# Fitting a minibinder to a PIN toxin surface of rings and arginines

How do you cover a surface where aromatic rings lie among positively charged arginines? Rings favor nonpolar neighbors, arginine tips need water or polar partners, and a binder must accommodate both within a small area. Our target, a PIN-family toxin component of a Myxococcota toxin-antitoxin system, poses this problem to a 68-residue, three-helix minibinder.

Target sequence: MLVVLDTSVLVAAWRSRLGASFELIRLLRAGRFEIAVSVPLVVEYESALLRNMSPGQRPSHVTAFVDYLCRVAHKQDVFFLWRPVLNDPNDDMVVELAMASRASAIITHNLRDFVPAAGLGVRVLAPAQFLLHLQGR

Starting binder: SEAEKRFKEVAEFKIDLLAILAPDTDPESVEALAEEFVEDMEEEFLGLGISEESLEEFKERLEEVLNQ

Here is the predicted structure of the unmutated complex.
Amino acid sequence: MLVVLDTSVLVAAWRSRLGASFELIRLLRAGRFEIAVSVPLVVEYESALLRNMSPGQRPSHVTAFVDYLCRVAHKQDVFFLWRPVLNDPNDDMVVELAMASRASAIITHNLRDFVPAAGLGVRVLAPAQFLLHLQGR
Amino acid sequence: SEAEKRFKEVAEFKIDLLAILAPDTDPESVEALAEEFVEDMEEEFLGLGISEESLEEFKERLEEVLNQ
């Protein structure tokens, strides 16, 4: 199953190993699902994680993790710019990536920000909802 | 203690992160990251009453990850 992880998922995983978002990273590592990325999304991942580091974390830790995501992800070029209901360019690039990669869902902690994506036929799930889906298999 | 509790939390995150990265990262880069993690813990917790046993256990757990 191919999904797009919104940046909020990575920020949450980076803050707590005990939550659903970090568990999804373990399951990604275990091969239980796949992710798609684009260049703009990777840039946002790194920027957001650097802004949201906890004490005891270094920029090199963020870089290593983002490099890992790039190595395991499906790398999707995005040349088609859909603007379904645009309030935030960072959310737009997640939707555009999901459509271009034919991802099954967007995973996000900010479900309300992605309501317009449902009108384009893109499912939007919280990390806990996606985790339950993976466990039901 | 509060310092020991924080040590454990930071240590567990670093161990889990190394385990995620190790299989898909070249061995030299993973080993360098593990060494950096040890240095981080030594620096952050210097003089805070963390036992040498706790730090040695952390090092052993990182080695276990590197050997998987």

Every structure and binding outcome here is computed, not measured.

Initially, the binder's first helix lays F13, L17, I20 and L21 across a patch containing the target's W14, F22, F65 and Y68. The following loop passes target R29 and R71, and the second helix faces target R58, S60 and H61. Each step applies one or more swaps to the incumbent, the best design so far.

## 1. T25L

For the T25L variant, the predicted binding affinity declines. In the binder's loop, T25 hydrogen-bonds to target R71, which a leucine side chain cannot do. The variant has no reliable modelled pose, so we can only infer that, in this loop, leucine fails to repay the lost bond. The starting design remains the incumbent.

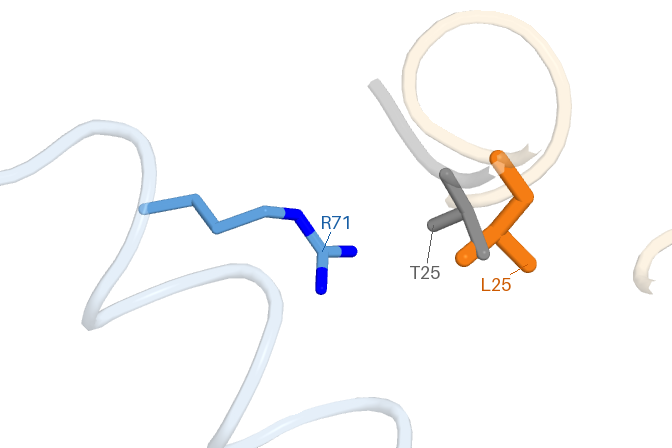
T25L near target R71, with the old side chain gray, the new one orange and target residues blue. Throughout, dashed lines are the polar contacts of just the one model drawn; some don't hold up in repeat predictions, and the text doesn't count them.

## 2. I20L

Set against the incumbent, I20L is predicted to bind less well and is dropped. Binder I20, in the first helix, nestles against target F22, I25 and Y68 while its backbone hydrogen-bonds to R29. Leucine is equally large but branches farther from the backbone. The model cannot place the variant with confidence, which suggests that shape matters here as well as hydrophobicity.

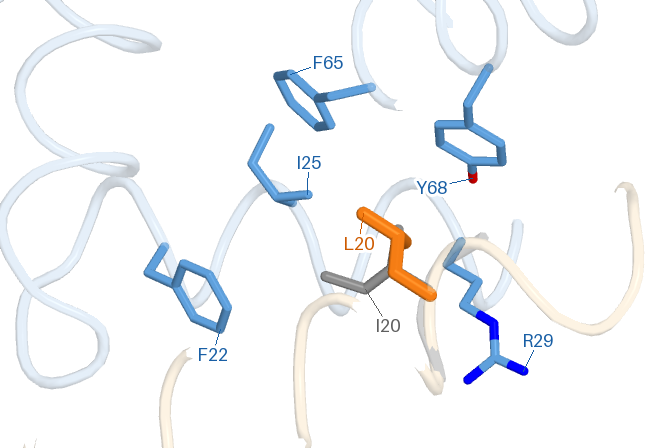
I20L among target F22, I25, R29, F65 and Y68.

## 3. V10Q

Given V10Q, the variant is expected to surpass the incumbent by a wide margin. Valine at this first-helix position makes no consistent target contact. The longer glutamine just grazes P55 and G56 in a target loop, and binder F13 gains a contact with Q57. Glutamine's reach and helix preference may help, but such light contacts do not fully explain the gain. V10Q is carried forward.

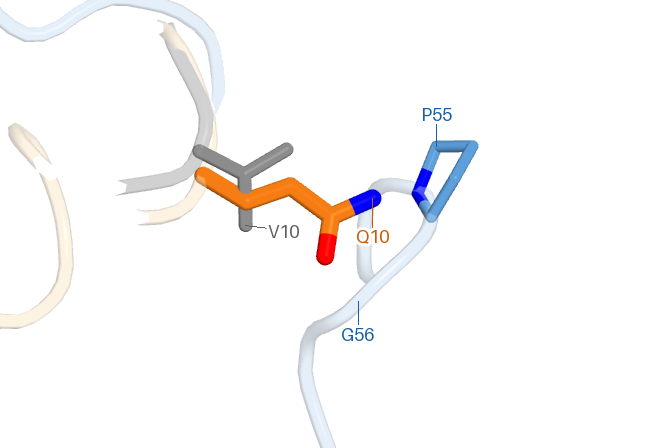
V10Q beside target P55 and G56.

## 4. F13W

Against the incumbent, F13W likely loses heavily on binding, so phenylalanine stays. Both rings, projecting from the binder's first helix, meet target W14, R17, F22 and Q57. The contacts therefore do not explain the result, although the larger indole may fit these same neighbors less comfortably.

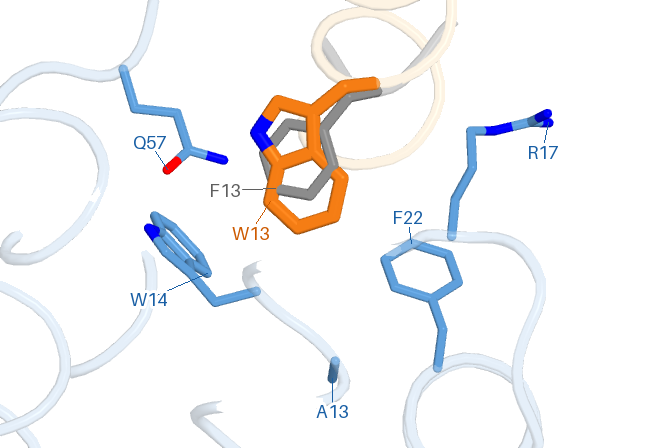
F13W with target A13, W14, R17, F22 and Q57.

## 5. F13A, D24M and E36W

For the variant combining F13A, D24M and E36W, predicted affinity falls steeply. Alanine removes the binder's ring from beside target W14 and F22. Methionine gives up the salt bridge that loop residue D24 makes with target R29 in the incumbent. Tryptophan replaces a second-helix glutamate that touches target R58 and hydrogen-bonds to S60. No dependable pose emerges, blame cannot be apportioned, and the incumbent stands.

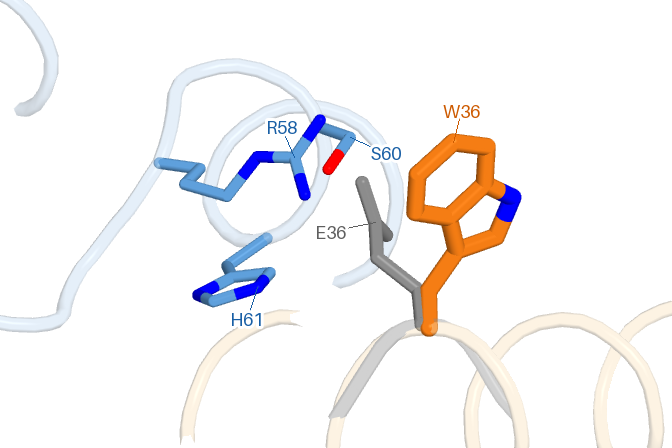
E36W near target R58, S60 and H61, with the variant laid onto the earlier design's pose.

## 6. K14F and D24E

When K14F with D24E is set against the incumbent, its computed binding is superior. In the binder's first helix, K14 hydrogen-bonds to the backbone of target G56; phenylalanine instead rests against H61, plausibly a favorable meeting of rings. In the loop, E24 retains the contact with target Y68 and the backbone hydrogen bond to R71, but loses the R29 salt bridge and the V72 contact.

Elsewhere, binder Q10 settles against target P55 and L33 reaches S60, while binder D40 loses its hydrogen bond to H61. Neither swap is tested alone, so they share the credit and both enter the incumbent.

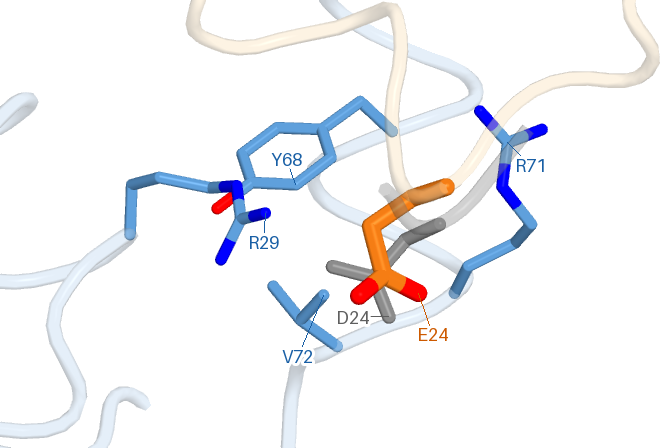
D24E with target R29, Y68, R71 and V72.

## 7. F13S and D16L

Given F13S and D16L, the variant is expected to fall far short of the incumbent and is set aside. Serine puts a small polar group where the binder's ring meets target W14 and F22. One helical turn away, leucine removes the charge with which binder D16 bridges target R17 and R26. Either mismatch could matter, and the predicted placement is too uncertain to separate them.

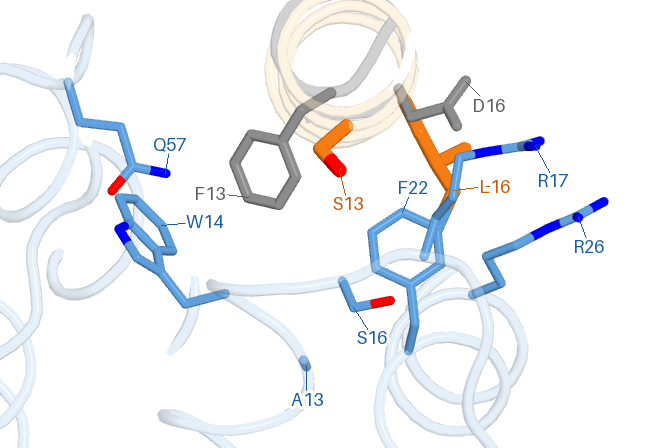
F13S and D16L with target A13, W14, S16, R17, F22, R26 and Q57.

## 8. L21Y, P23W and D40W

Against the incumbent, the combination of L21Y, P23W and D40W likely loses badly on binding. Binder L21 sits against target A64, F65 and Y68, loop residue P23 touches R29, and second-helix D40 forms a salt bridge with R58. All become bulky aromatics. Crowding is plausible, but without a trustworthy pose we cannot locate it. None of the swaps is kept.

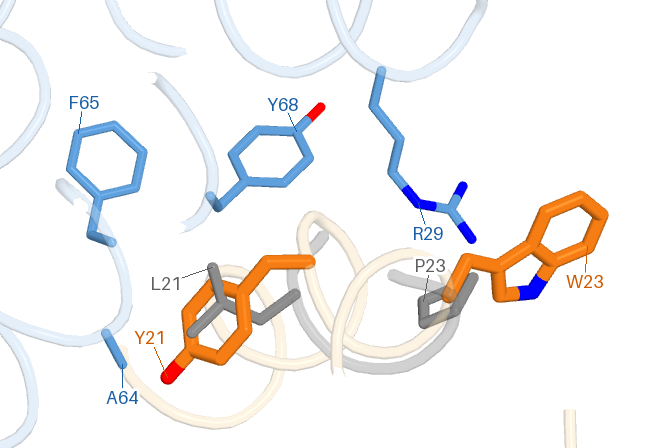
L21Y and P23W near target R29, A64, F65 and Y68.

## 9. F14Y and E64R

For the variant with F14Y and E64R, computed affinity drops sharply, leaving the incumbent unchanged. Tyrosine adds a hydroxyl to the binder ring that meets target H61. E64R reverses a charge in the binder's third helix, where there is no stable target contact. The pose is unresolved. The hydroxyl may be hard to accommodate, or the charge reversal may disturb the binder or its attraction to this arginine-rich site.

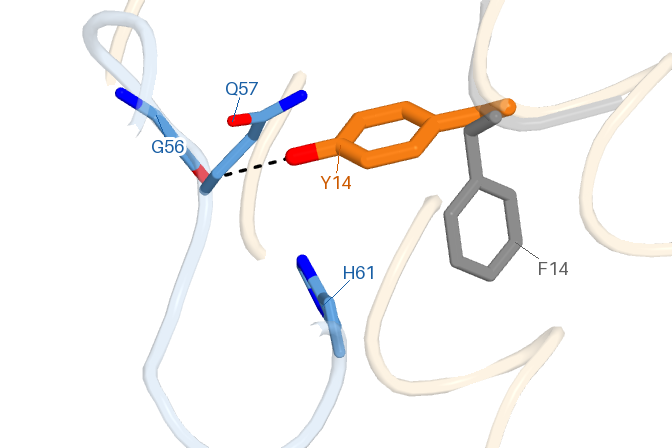
F14Y beside target G56, Q57 and H61.

## 10. L17N and T25D

Compared with the incumbent, L17N with T25D is predicted to be far inferior and is discarded. Binder L17 lies against target W14 and F65, nonpolar company that would poorly satisfy asparagine's amide. Aspartate might in principle pair with target R71, the hydrogen-bond partner of binder T25, but no credible pose shows this. The two effects remain entangled.

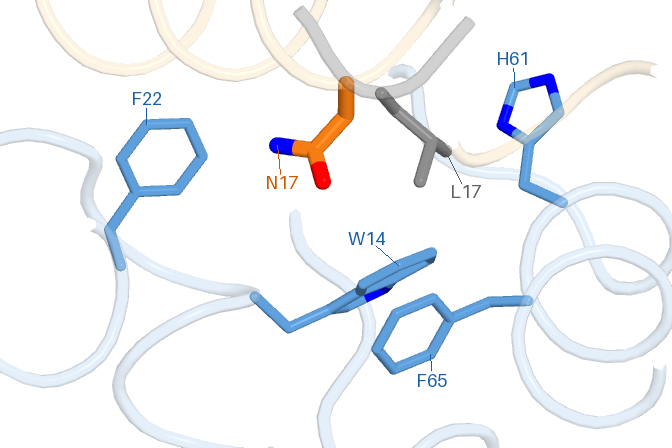
L17N among target W14, F22, H61 and F65.

## 11. A19L and D40W

Given A19L and D40W, the variant is expected to roughly equal the incumbent, which keeps its place. Binder A19, in the first helix, has no regular target partner, and leucine only brushes R29. At binder position 40, tryptophan trades the salt bridge with target R58 for nonpolar contact with G56 and R58. Binder L17 also reaches target H61. These gains may offset the lost charge pair, and the tie suggests that D40W alone does not explain step 8.

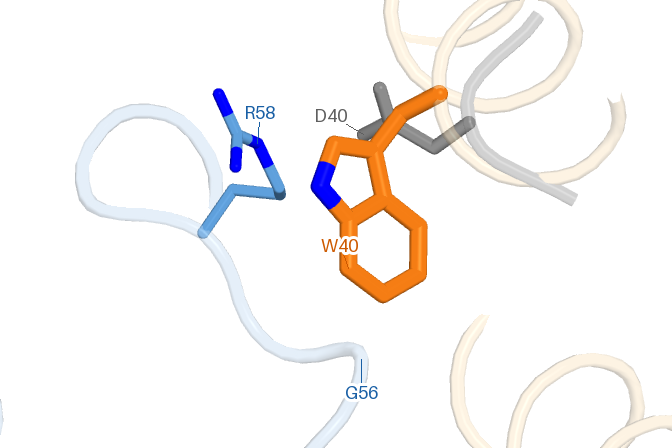
D40W beside target G56 and R58.

## 12. L33R and E36R

Against the incumbent, L33R with E36R likely loses by a large margin on binding and goes no further. On the binder's second helix, L33 touches target S60, while E36 hydrogen-bonds to S60 and forms a salt bridge with R58. Two arginines would bring positive charge toward an already positive target residue. Repulsion is a reasonable inference, though the model offers no settled pose to confirm it.

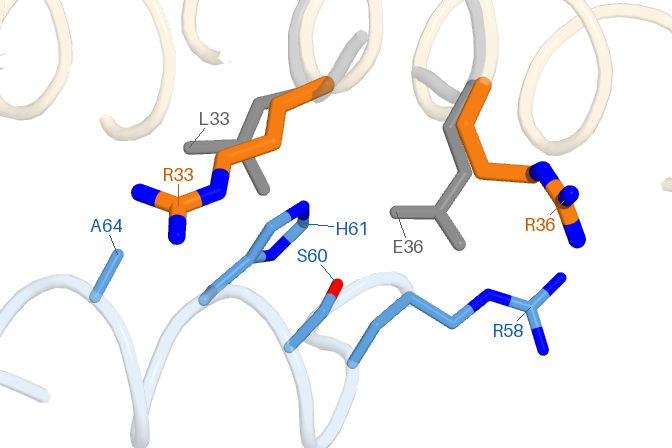
L33R and E36R near target R58, S60, H61 and A64.

## 13. L17E

For the L17E variant, predicted affinity declines greatly, and leucine is retained. The binder adopts a different pose: instead of meeting target W14 and F65, position 17 touches target A20 and A128 and hydrogen-bonds to the A20 backbone. Burying a carboxylate against aromatic rings is probably too costly, a reading also consistent with the loss involving asparagine in step 10.

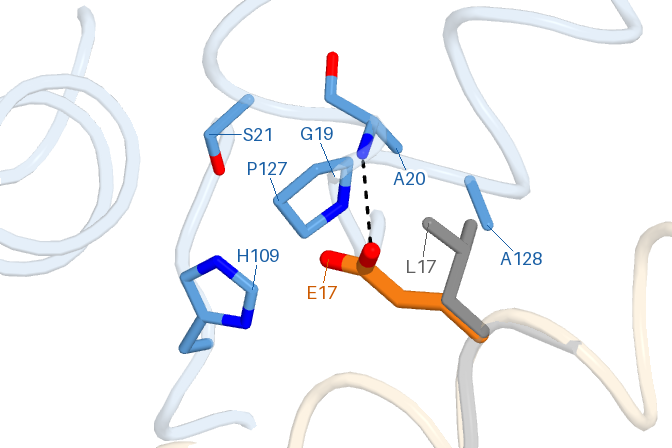
L17E with target G19, A20, S21, H109, P127 and A128, the old binder laid onto the new pose.

## 14. Q10A and F13P

When Q10A with F13P is set against the incumbent, its modelled binding is much weaker, and neither swap survives. Alanine shortens the binder side chain that reaches target P55 and G56. Proline removes the ring beside target W14 and F22 and may also distort the first helix. No convincing pose is found, so the separate costs are unknown.

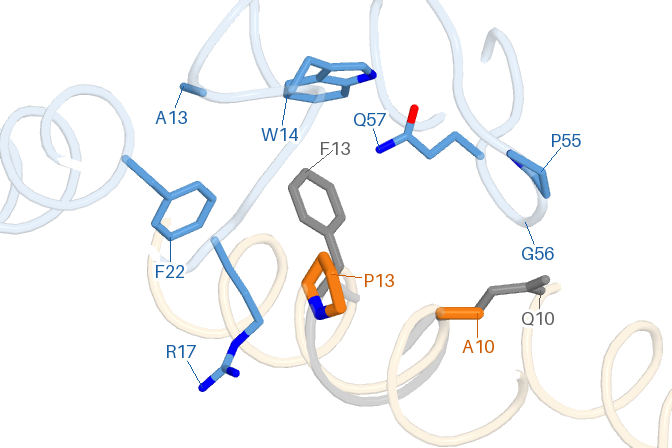
Q10A and F13P near target W14, F22, P55 and G56, with the variant laid onto the earlier design's pose.

## 15. Q10L and E36V

Given Q10L and E36V, the variant is expected to fall well below the incumbent and is rejected. Binder L10 keeps the contact with target G56 but loses P55. Short, uncharged V36 gives up both the salt bridge to target R58 and the hydrogen bond to S60.

Binder E43 now pairs with target R58 and D40 hydrogen-bonds to H61, while binder I20 loses its hold on R29. The replacement bonds apparently do not compensate, although neither swap can be blamed individually.

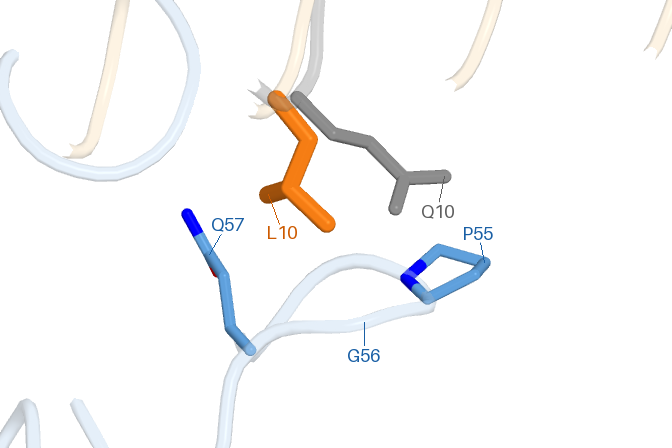
Q10L beside target P55, G56 and Q57.

## 16. P23G, E24V and T25L

Against the incumbent, the combination of P23G, E24V and T25L likely wins on binding, and all three loop swaps are kept. Glycine only skims target R29, where proline rested. Valine preserves the backbone hydrogen bond to target R71 and lies against R29, Y68 and R71. Leucine exchanges threonine's hydrogen bond for contact with target A64, D67, Y68 and R71.

Binder A22 gains a backbone hydrogen bond to target R29, although binder I20 loses contact with target F22, and L21 with F65. Recall that T25L alone is predicted to lose in step 1. Perhaps glycine lets the loop rearrange so that valine and leucine can cover the target's ring and arginine stems. The rest of the binder has also changed since then, so no single swap earns the credit.

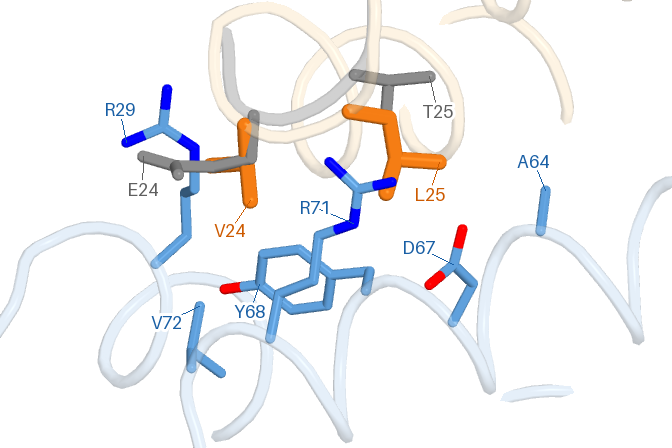
E24V and T25L with target R29, A64, D67, Y68, R71 and V72.

## What this target wants from a binder

The best design overall carries V10Q, K14F, P23G, D24V and T25L relative to the start. It is predicted to bind far better, with a confidently modelled interface.

Final binder: SEAEKRFKEQAEFFIDLLAILAGVLDPESVEALAEEFVEDMEEEFLGLGISEESLEEFKERLEEVLNQ

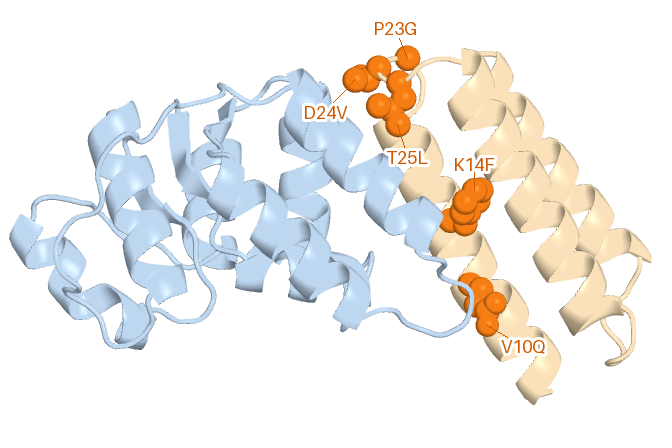
The final complex, with the target pale blue, the binder pale orange and side chains that differ from the start as orange spheres.

The predictions favor a closely fitted nonpolar first helix: binder F13 against target W14 and F22, L17 against W14 and F65, I20 against I25 and Y68, and L21 against A64 and Y68. Binder Q10 extends this face to target P55 and G56, and F14 extends it to H61. In the loop, they favor G23, V24 and L25 together, combining nonpolar contact around target Y68 with backbone hydrogen bonds to R29 and R71.

Around these contacts, the favored design keeps acids: binder E12 and D16 for target R17, D16 also for R26, and E36 and D40 for R58. Position 40 appears negotiable, while the evidence for D16 and E36 comes only from combined swaps.

The predictions argue against charge at binder position 17, arginines facing target R58, and even the conservative-looking F13W and I20L. They favor nonpolar side chains shaped to the target's rings, bordered by acids that reach its arginines.